The target is a YwqK family antitoxin from a Saccharothrix toxin-antitoxin system, or possibly one domain of it.

Target sequence: MRIDQDDTYVDDTQRVLHEGELFTGELETRDANGDLLELANYYEGVEHGVQEQWYPGGREKVQGISKMGKAVGDWYQWHPNGRLAVHRMFDDNGWPLHVKRWYAEGDLIQDEKLS

Starting nanobody (VHH) sequence: EVQLVESGGGLVQPGGSLTLSCAASGFPFSGRILAWYRQAPGKKRELVAGVFDAPNIKYMDSVKGRFTISRDNAKNSVYLQMNSLRAEDTAVYYCAALGGKMFERNYWGQGTLVTVSS

Predicted structure:
Amino acid sequence: MRIDQDDTYVDDTQRVLHEGELFTGELETRDANGDLLELANYYEGVEHGVQEQWYPGGREKVQGISKMGKAVGDWYQWHPNGRLAVHRMFDDNGWPLHVKRWYAEGDLIQDEKLS
Amino acid sequence: EVQLVESGGGLVQPGGSLTLSCAASGFPFSGRILAWYRQAPGKKRELVAGVFDAPNIKYMDSVKGRFTISRDNAKNSVYLQMNSLRAEDTAVYYCAALGGKMFERNYWGQGTLVTVSS
Repeated sequence: MRIDQDDTYVDDTQRVLHEGELFTGELETRDANGDLLELANYYEGVEHGVQEQWYPGGREKVQGISKMGKAVGDWYQWHPNGRLAVHRMFDDNGWPLHVKRWYAEGDLIQDEKLS
Repeated sequence: EVQLVESGGGLVQPGGSLTLSCAASGFPFSGRILAWYRQAPGKKRELVAGVFDAPNIKYMDSVKGRFTISRDNAKNSVYLQMNSLRAEDTAVYYCAALGGKMFERNYWGQGTLVTVSS
């Protein structure tokens, strides 16, 4: 099930609901021109699965996977020009392992081991 | 302006105790992983302890049972209680607030020196 974020609400434990039920499915956010800016996957009200964001015009901005509200595996962010801007690595429990950052021109800014 | 400020470092004898504190300004700790790292001269920086939500706490093996990490979100602070200190614990200790999502920055303190020596 895919719904717009405007059709949801959040309970006192920060779980997402739709029509009185904990939400399972895809939650989309669009700008005023109708461009898809974010698609967030949920399982029983909690972020779970692929998480994606785009720049207006459809170029990818962010991609990663959540597991029960925690980032896991590889997360990517790109500059508007399509070059990789940030790469973060997380373990299966959401602990950060590594982060790399680049300028839009491709030069490395930062390479940080966190584990 | 975002800052992390460590305090509590110093010189202590083997077997002694110290409490490190870290306070944040310019952002809340809520929802972040809080961690202490350390780096001795000529060594790689290593994770000492981290805390996520209340039950999710991580310690490096050599400090388990001796060090305790805790957080106080109302005071925007994280603490490291260090007991039974050894010479091998000598290092600069860094506070970190680590982001769990792509757009959240990692923030680092400037470090506080702990020296364990007779």

The site spanned target strands bearing Trp75, Val86, Arg88 and Glu112, together with loops bearing Lys70, Trp95, Pro96 and Leu114. Numbering is sequential along each chain and follows no antibody scheme. Every structure and binding outcome here came from computation rather than experiment. Each variant was made from the incumbent, the best design up to that point.

## Variant 1: Gly99Leu/Met102Tyr

Judged against the starting design, Gly99Leu/Met102Tyr in CDR3 diminished predicted binding. Binder Met102 had rested against target Val62, Trp75, Tyr76, Gln77, Val86 and Arg88, while Gly99 grazed target Arg88 and Phe90. The variant could not be placed reliably on the target, so its contacts offered no explanation.

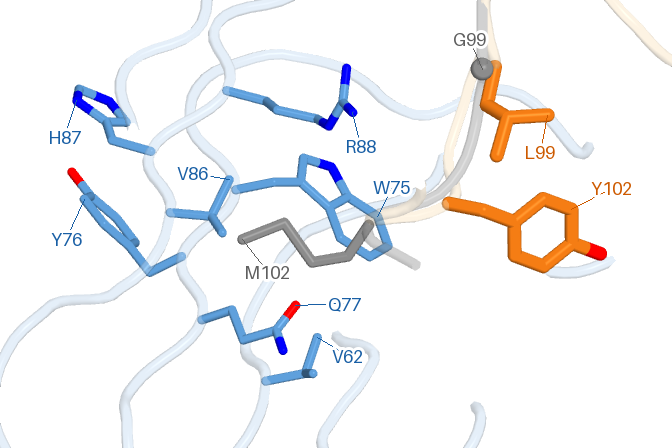
Gly99Leu/Met102Tyr near target Val62, Trp75 and Arg88, with old side chains gray, new ones orange and target residues blue. The close-ups each come from a single predicted structure, whose polar contacts are dashed; the discussion ignores those that don't recur across predictions.

## Variant 2: Phe103Trp

The model suggested that Phe103Trp in CDR3 left affinity far higher than before, and this became the incumbent. Phenylalanine had lain against target Gln53, Val62 and Gln77, yet tryptophan held no consistent contact. Binder Lys101 gained a salt bridge with target Glu47, so the benefit may have been indirect; contacts at the mutated position did not explain it.

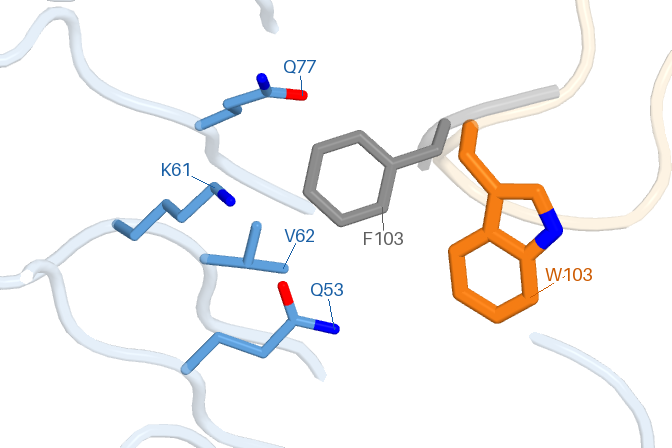
Phe103Trp near target Gln53, Val62 and Gln77.

## Variant 3: Phe52Tyr/Arg105Asn

With Phe52Tyr/Arg105Asn, the complex was predicted to be more stable, and both mutations were kept. In CDR2, tyrosine preserved the packing against target Lys70, Gly94 and Trp95. In CDR3, a neutral asparagine replaced a positive charge close to target Arg101. Relief of repulsion was a plausible cause, although neither mutation was tested alone.

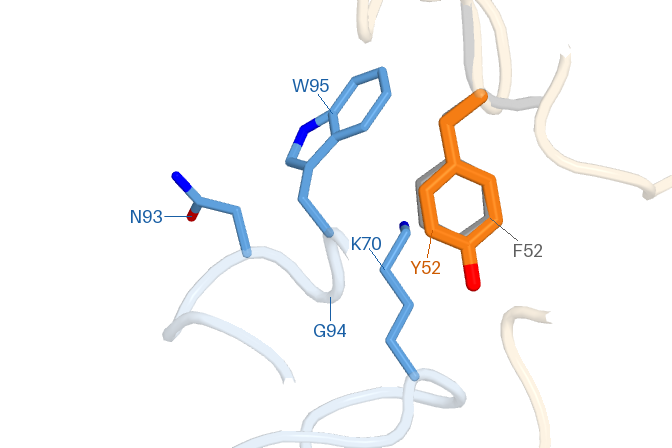
Phe52Tyr beside target Lys70, Gly94 and Trp95.

## Variant 4: Gly100Lys/Lys101Asn

Against the incumbent, Gly100Lys/Lys101Asn in CDR3 improved predicted binding and was carried forward. Lys100, like the glycine, only brushed target Ala71 and Phe90. Asn101 kept a hydrogen bond from its backbone to target Arg88 but lacked the lysine's bond to the target Gly69 backbone. Binder Gly99 and Met102 lost their backbone bonds to Arg88, and binder Asp53 lost its salt bridge with target Lys70. These losses left the improvement unexplained.

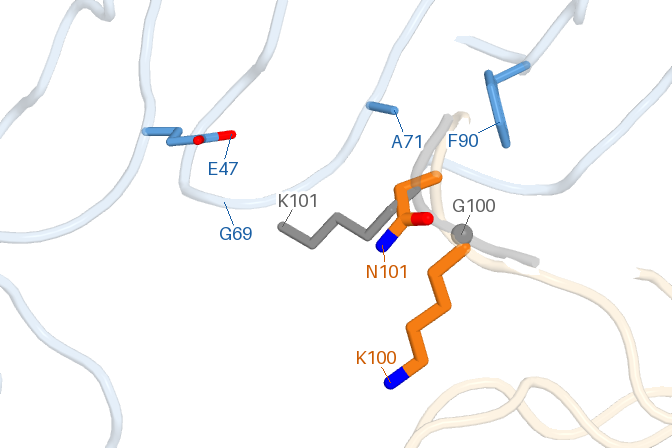
Gly100Lys/Lys101Asn with target Glu47, Gly69, Ala71 and Phe90.

## Variant 5: Ile33Asn/Leu98Phe

Ile33Asn/Leu98Phe left modelled affinity far lower and was dropped. In CDR1, Ile33 had covered target Trp95 and Pro96; asparagine kept Trp95 and bonded to the target Gly94 backbone, but gave up Pro96. In CDR3, Phe98 still met that proline. Elsewhere, target Glu112 exchanged hydrogen bonds with binder Asn106 and Trp108 for a salt bridge with binder Arg45. A poorer nonpolar fit around the proline may have outweighed the new polar contacts.

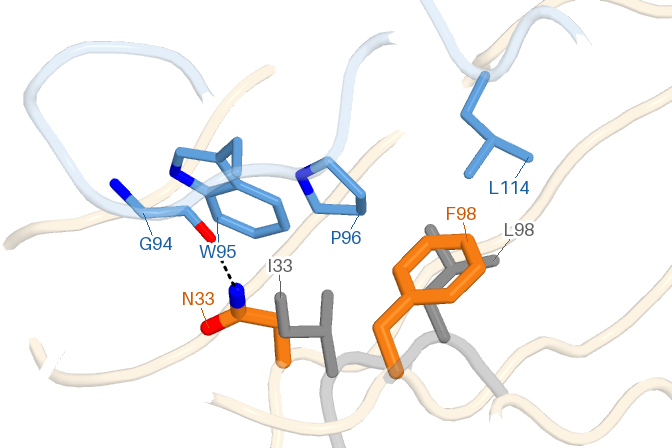
Ile33Asn/Leu98Phe around target Gly94, Trp95 and Pro96.

## Variant 6: Asn56Ile

Once the binder acquired Asn56Ile in CDR2, the complex was expected to be less stable, so Asn56 stayed. Asparagine had leaned on target Trp95, whereas isoleucine merely skimmed target Lys70. Binder Leu47 picked up contact with Trp95, apparently without compensating. The branched side chain may have fitted poorly beside the ring despite being more hydrophobic.

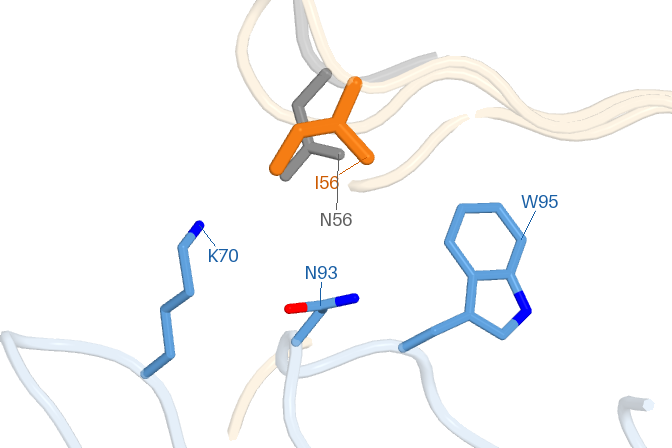
Asn56Ile near target Lys70, Asn93 and Trp95.

## Variant 7: Lys100Phe

Relative to the incumbent, Lys100Phe in CDR3 weakened predicted binding and was set aside. Both residues made only glancing contact with target Ala71 and Phe90. The ring thus found no new packing, but the contacts did not reveal why lysine was preferred.

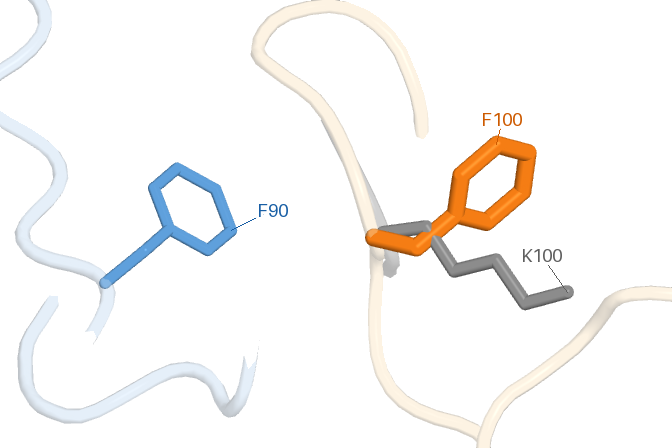
Lys100Phe beside target Phe90.

## Variant 8: Lys100Ala/Glu104Ser

The model suggested that Lys100Ala/Glu104Ser in CDR3 lowered affinity, and the incumbent stood. Ala100 remained at the fringe of target Ala71 and Phe90, and Ser104 kept the bond from its backbone to target Arg88. Binder Asp53 regained its salt bridge with target Lys70, and binder Met102 its backbone bond to Arg88, so the contacts did not account for the decline.

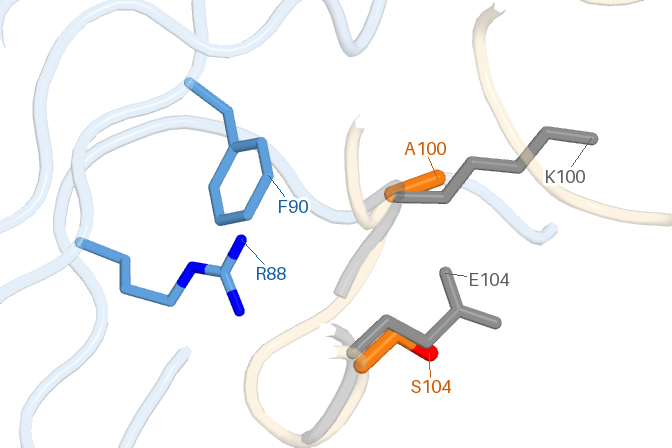
Lys100Ala/Glu104Ser with target Arg88 and Phe90.

## Variant 9: Asn101Ser/Trp103Tyr

With Asn101Ser/Trp103Tyr in CDR3, the complex was predicted to be about as stable as before, and neither mutation was adopted. Ser101 retained the bond to target Arg88, as might be expected of a backbone contact. Tyr103 hydrogen-bonded to target Gln53, where tryptophan had lightly touched target Gln53, Val62, Trp75 and Arg88.

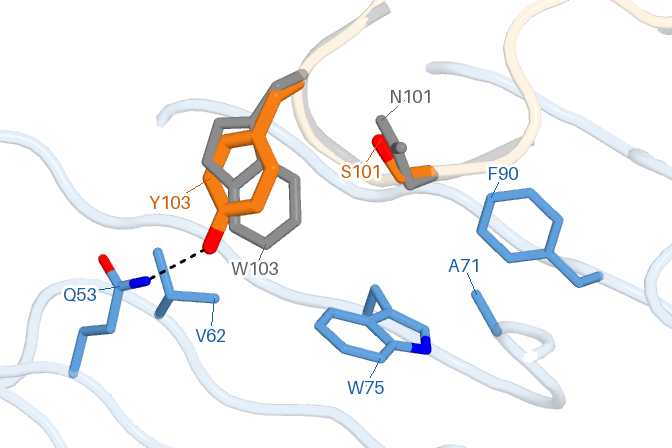
Asn101Ser/Trp103Tyr near target Gln53, Trp75 and Phe90.

## Variant 10: Met102Tyr/Glu104Tyr

Judged against the incumbent, Met102Tyr/Glu104Tyr in CDR3 greatly diminished predicted binding and was discarded. Tyr102 kept target Trp75 but left the rest of methionine's patch, reaching target Gln53 and Val62 and bonding to Glu38. Tyr104 traded its backbone bond to target Arg88 for packing against target Val86 and Arg101. Binder Asn106 also lost its bond to Arg88, suggesting that the added bulk disturbed the loop around this arginine.

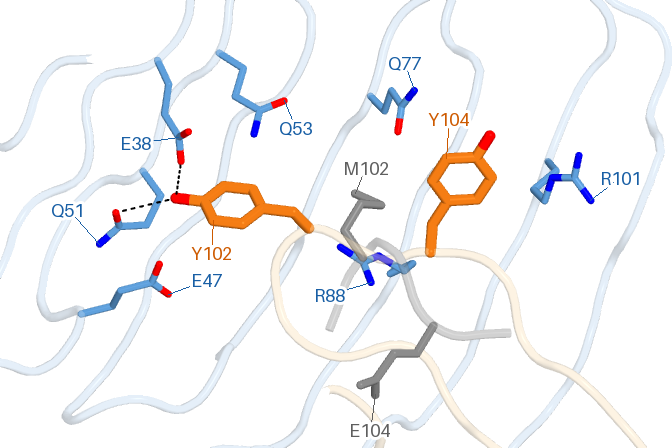
Met102Tyr/Glu104Tyr among target Glu38, Gln53, Arg88 and Arg101.

## Variant 11: Trp103Tyr

Trp103Tyr alone left modelled affinity about where it was, and Trp103 remained in CDR3. A hydrogen bond to target Gln53 again replaced the tryptophan's loose contacts, with no net benefit. Together with variant 9, this implied that Asn101Ser was also roughly neutral.

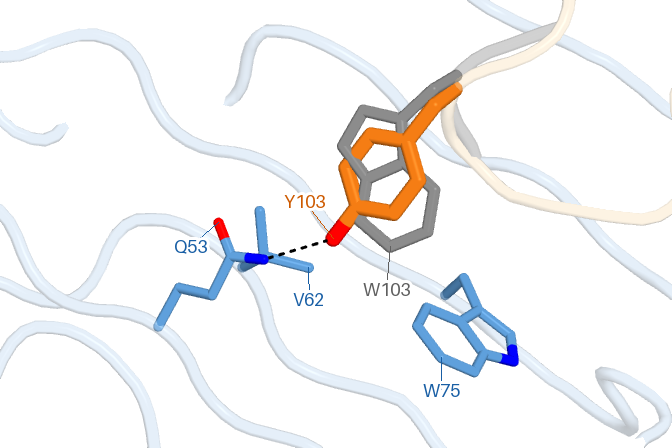
Trp103Tyr beside target Gln53, Val62 and Trp75.

## Variant 12: Tyr52Phe/Leu98Pro

A binder carrying Tyr52Phe/Leu98Pro was expected to form a far less stable complex and was not retained. Phe52 in CDR2 lost target Trp95, and Pro98 in CDR3 lost target Pro96. The binder shifted, making new contacts but separating its Ile33 from target Pro96 and its Tyr37 from target Leu114. Phe52 had reached Trp95 in earlier designs, so proline's backbone constraint was the likelier cause, though it was not isolated.

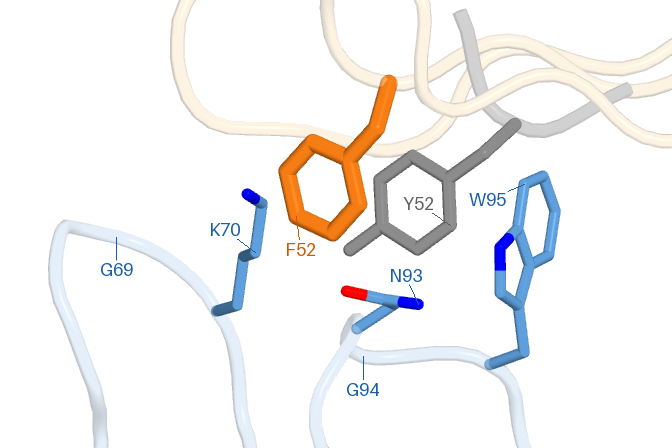
Tyr52Phe near target Lys70, Gly94 and Trp95.

## Variant 13: Asn56Trp/Met102Ile

Asn56Trp/Met102Ile conferred essentially no change in predicted binding, leaving the incumbent in place. Trp56 in CDR2 maintained contact with target Trp95, and Ile102 in CDR3 covered the same strand residues as methionine. Binder Asn105 gained a hydrogen bond to target Arg101. The strand patch seemed to accept another aliphatic residue, although opposing effects could have cancelled.

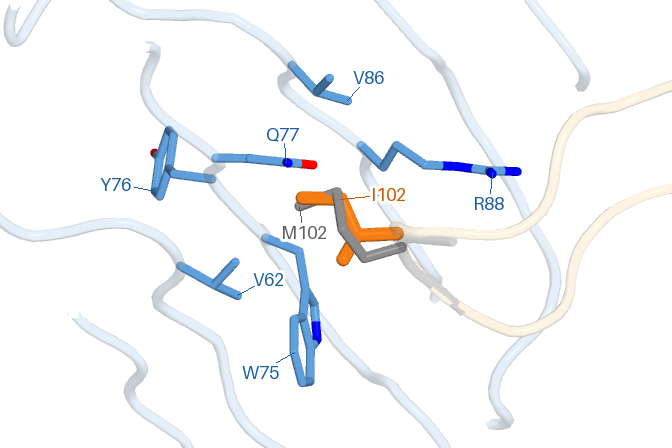
Met102Ile with target Trp75, Gln77, Val86 and Arg88.

## Variant 14: Tyr52Val/Trp103Tyr

The model suggested that Tyr52Val/Trp103Tyr left affinity lower, and the pair was dropped. Val52 in CDR2 kept target Trp95 but no longer reached Lys70 or Gly94, while Tyr103 again bonded to target Gln53. Because Trp103Tyr alone had been neutral, the shorter side chain at binder position 52 probably caused the loss.

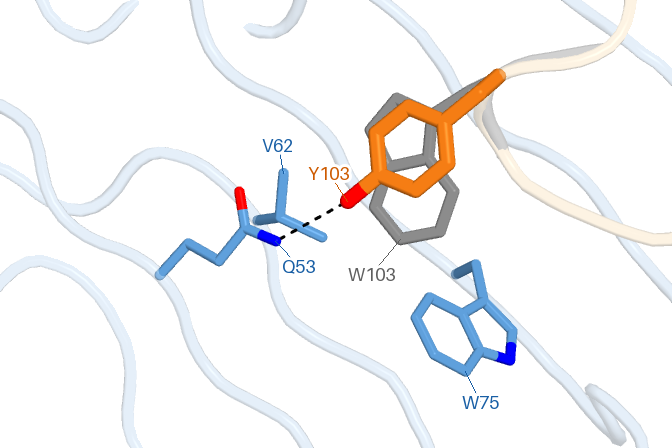
Trp103Tyr with target Gln53, Val62 and Trp75.

## Variant 15: Met102Gln/Asn106Tyr

With Met102Gln/Asn106Tyr in CDR3, the computed complex was far less stable, and the incumbent held. Gln102 hydrogen-bonded to target Gln77 and Arg88 but lost target Tyr76 and Val86. Tyr106 kept the bond to Arg88 and met target Pro96 and Leu114, while both it and binder Trp108 lost their bonds to target Glu112. Binder Asn101 also lost its backbone bond to Arg88. Either reduced nonpolar packing at 102 or the broken polar network could have been responsible.

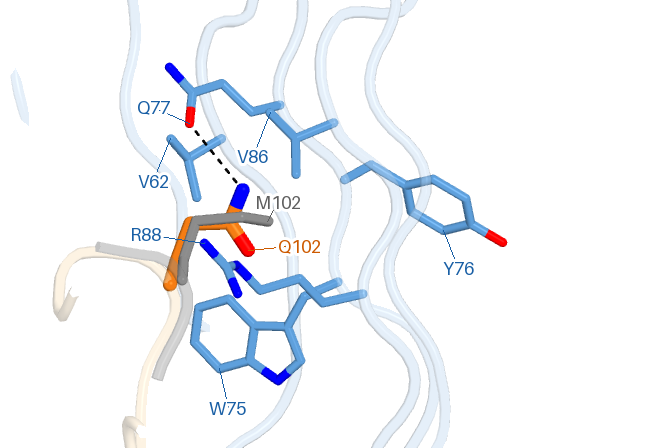
Met102Gln among target Trp75, Gln77, Val86 and Arg88.

## Variant 16: Gly50His/Tyr52Met

Compared with the incumbent, Gly50His/Tyr52Met in CDR2 reduced predicted binding and was not kept. His50 pressed against target Trp95, which glycine had scarcely reached, and Met52 retained tyrosine's partners. Binder Asn106 lost its bond to target Glu112. Crowding or loss of the tyrosine ring may have mattered, but the local contacts showed no clear defect.

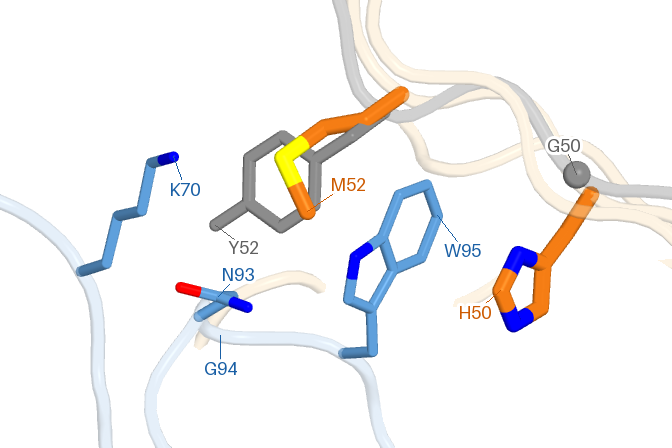
Gly50His/Tyr52Met near target Lys70, Gly94 and Trp95.

## Variant 17: Asn56Tyr/Met102Arg

Asn56Tyr/Met102Arg left modelled affinity far lower and was rejected. Tyr56 in CDR2 kept target Trp95 and added Lys70. Arg102 in CDR3 abandoned methionine's patch for salt bridges with target Glu38 and Glu47, and binder Asn101 lost its backbone bond to target Arg88. Charge pairing appeared to be a poor substitute for the packing.

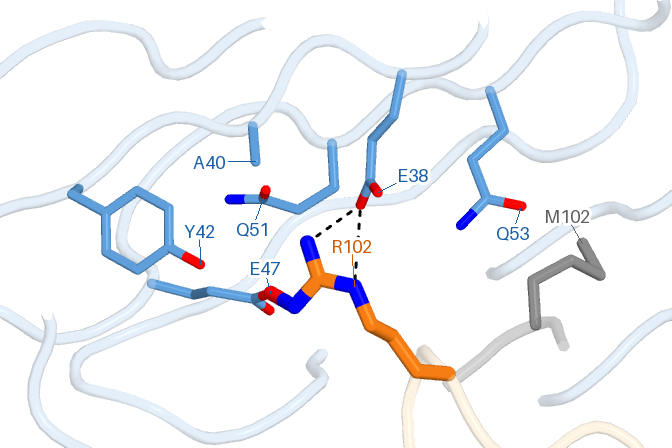
Met102Arg near target Glu38 and Glu47, with the old binder laid onto the new pose.

## Variant 18: Asn56Leu/Leu98Val

On acquiring Asn56Leu/Leu98Val, the binder was predicted to form a much less stable complex, so neither mutation was kept. Leu56 in CDR2 only grazed target Lys70 and Trp95, echoing the loss of packing with isoleucine. Val98 in CDR3 kept target Pro96 and added Leu114. Valine's shorter, beta-branched shape may have contributed, but the contacts did not explain the size of the drop.

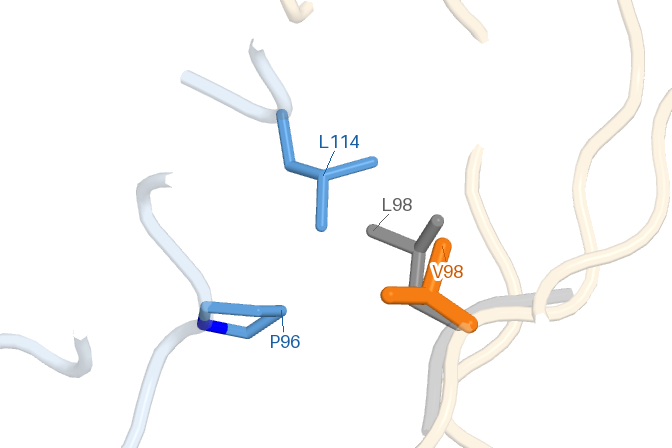
Leu98Val beside target Pro96 and Leu114.

## Variant 19: Tyr52His/Gly99Ala

Against the incumbent, Tyr52His/Gly99Ala diminished predicted binding and was set aside. His52 in CDR2 kept target Trp95 and bonded to the Gly94 backbone, but lost Lys70. Ala99 in CDR3 made the same faint contacts as glycine, while binder Asn106 lost its bond to target Arg88. Either the smaller ring or a less flexible CDR3 could have been the cause.

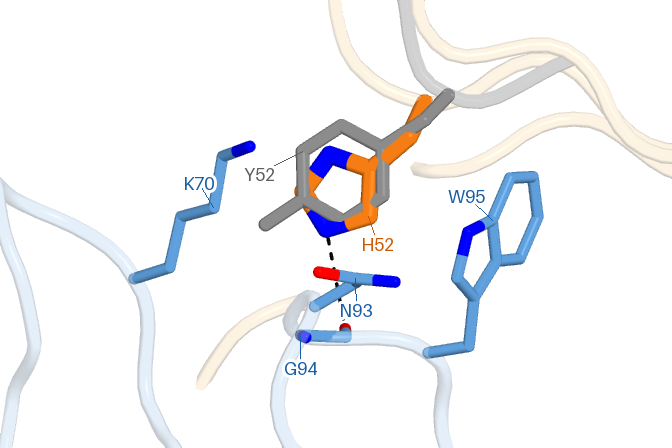
Tyr52His with target Lys70, Gly94 and Trp95.

## What the predictions favored

The best design was variant 4, which carried Phe52Tyr/Gly100Lys/Lys101Asn/Phe103Trp/Arg105Asn. It had a confidently modelled interface and was predicted to bind far better than the start.

Final sequence: EVQLVESGGGLVQPGGSLTLSCAASGFPFSGRILAWYRQAPGKKRELVAGVYDAPNIKYMDSVKGRFTISRDNAKNSVYLQMNSLRAEDTAVYYCAALGKNMWENNYWGQGTLVTVSS

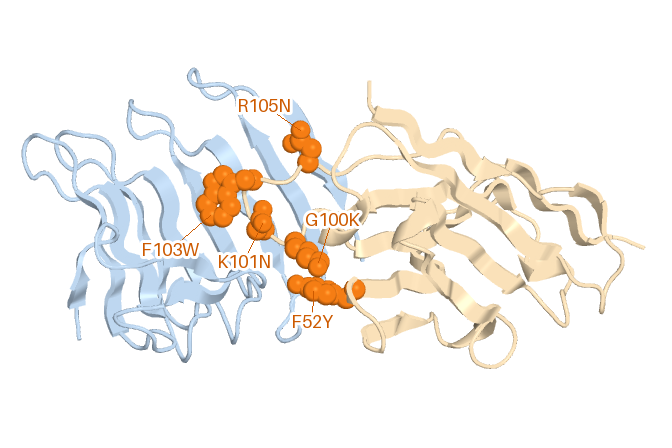
The final complex, with the target pale blue, the binder pale orange and side chains that differ from the start as orange spheres.

On the target's strands, the predictions favored an aliphatic residue at binder position 102, methionine or possibly isoleucine, against Trp75, Tyr76, Gln77, Val86 and Arg88. At binder 103 they preferred tryptophan or tyrosine to phenylalanine, and at 100 lysine to phenylalanine, in both cases for unclear reasons. A neutral residue at 105 appeared to suit the nearby target Arg101.

Around target Trp95 and Pro96, they favored binder Ile33 and Leu98, a tyrosine at 52 that also reached target Lys70, and a residue at 56 that stayed against Trp95, such as asparagine. Binder Lys58 also lay against Trp95 and paired with target Asp91.

The favored polar network linked target Arg88 to binder Asn106 and the backbone at 101 and 104, and target Glu112 to binder Asn106 and Trp108. Framework Tyr37 and Arg45 held the target backbone at Leu114 and Lys113, respectively.

The predictions argued against isoleucine at binder 56 and valine at 52. With less certainty, because the mutations came in pairs, they also disfavored tyrosine, glutamine or arginine at 102 and the replacements tried at 33, 98 and 99. Overall, they favored preserving the nonpolar packing and the existing polar network over trading either for new hydrogen bonds or salt bridges.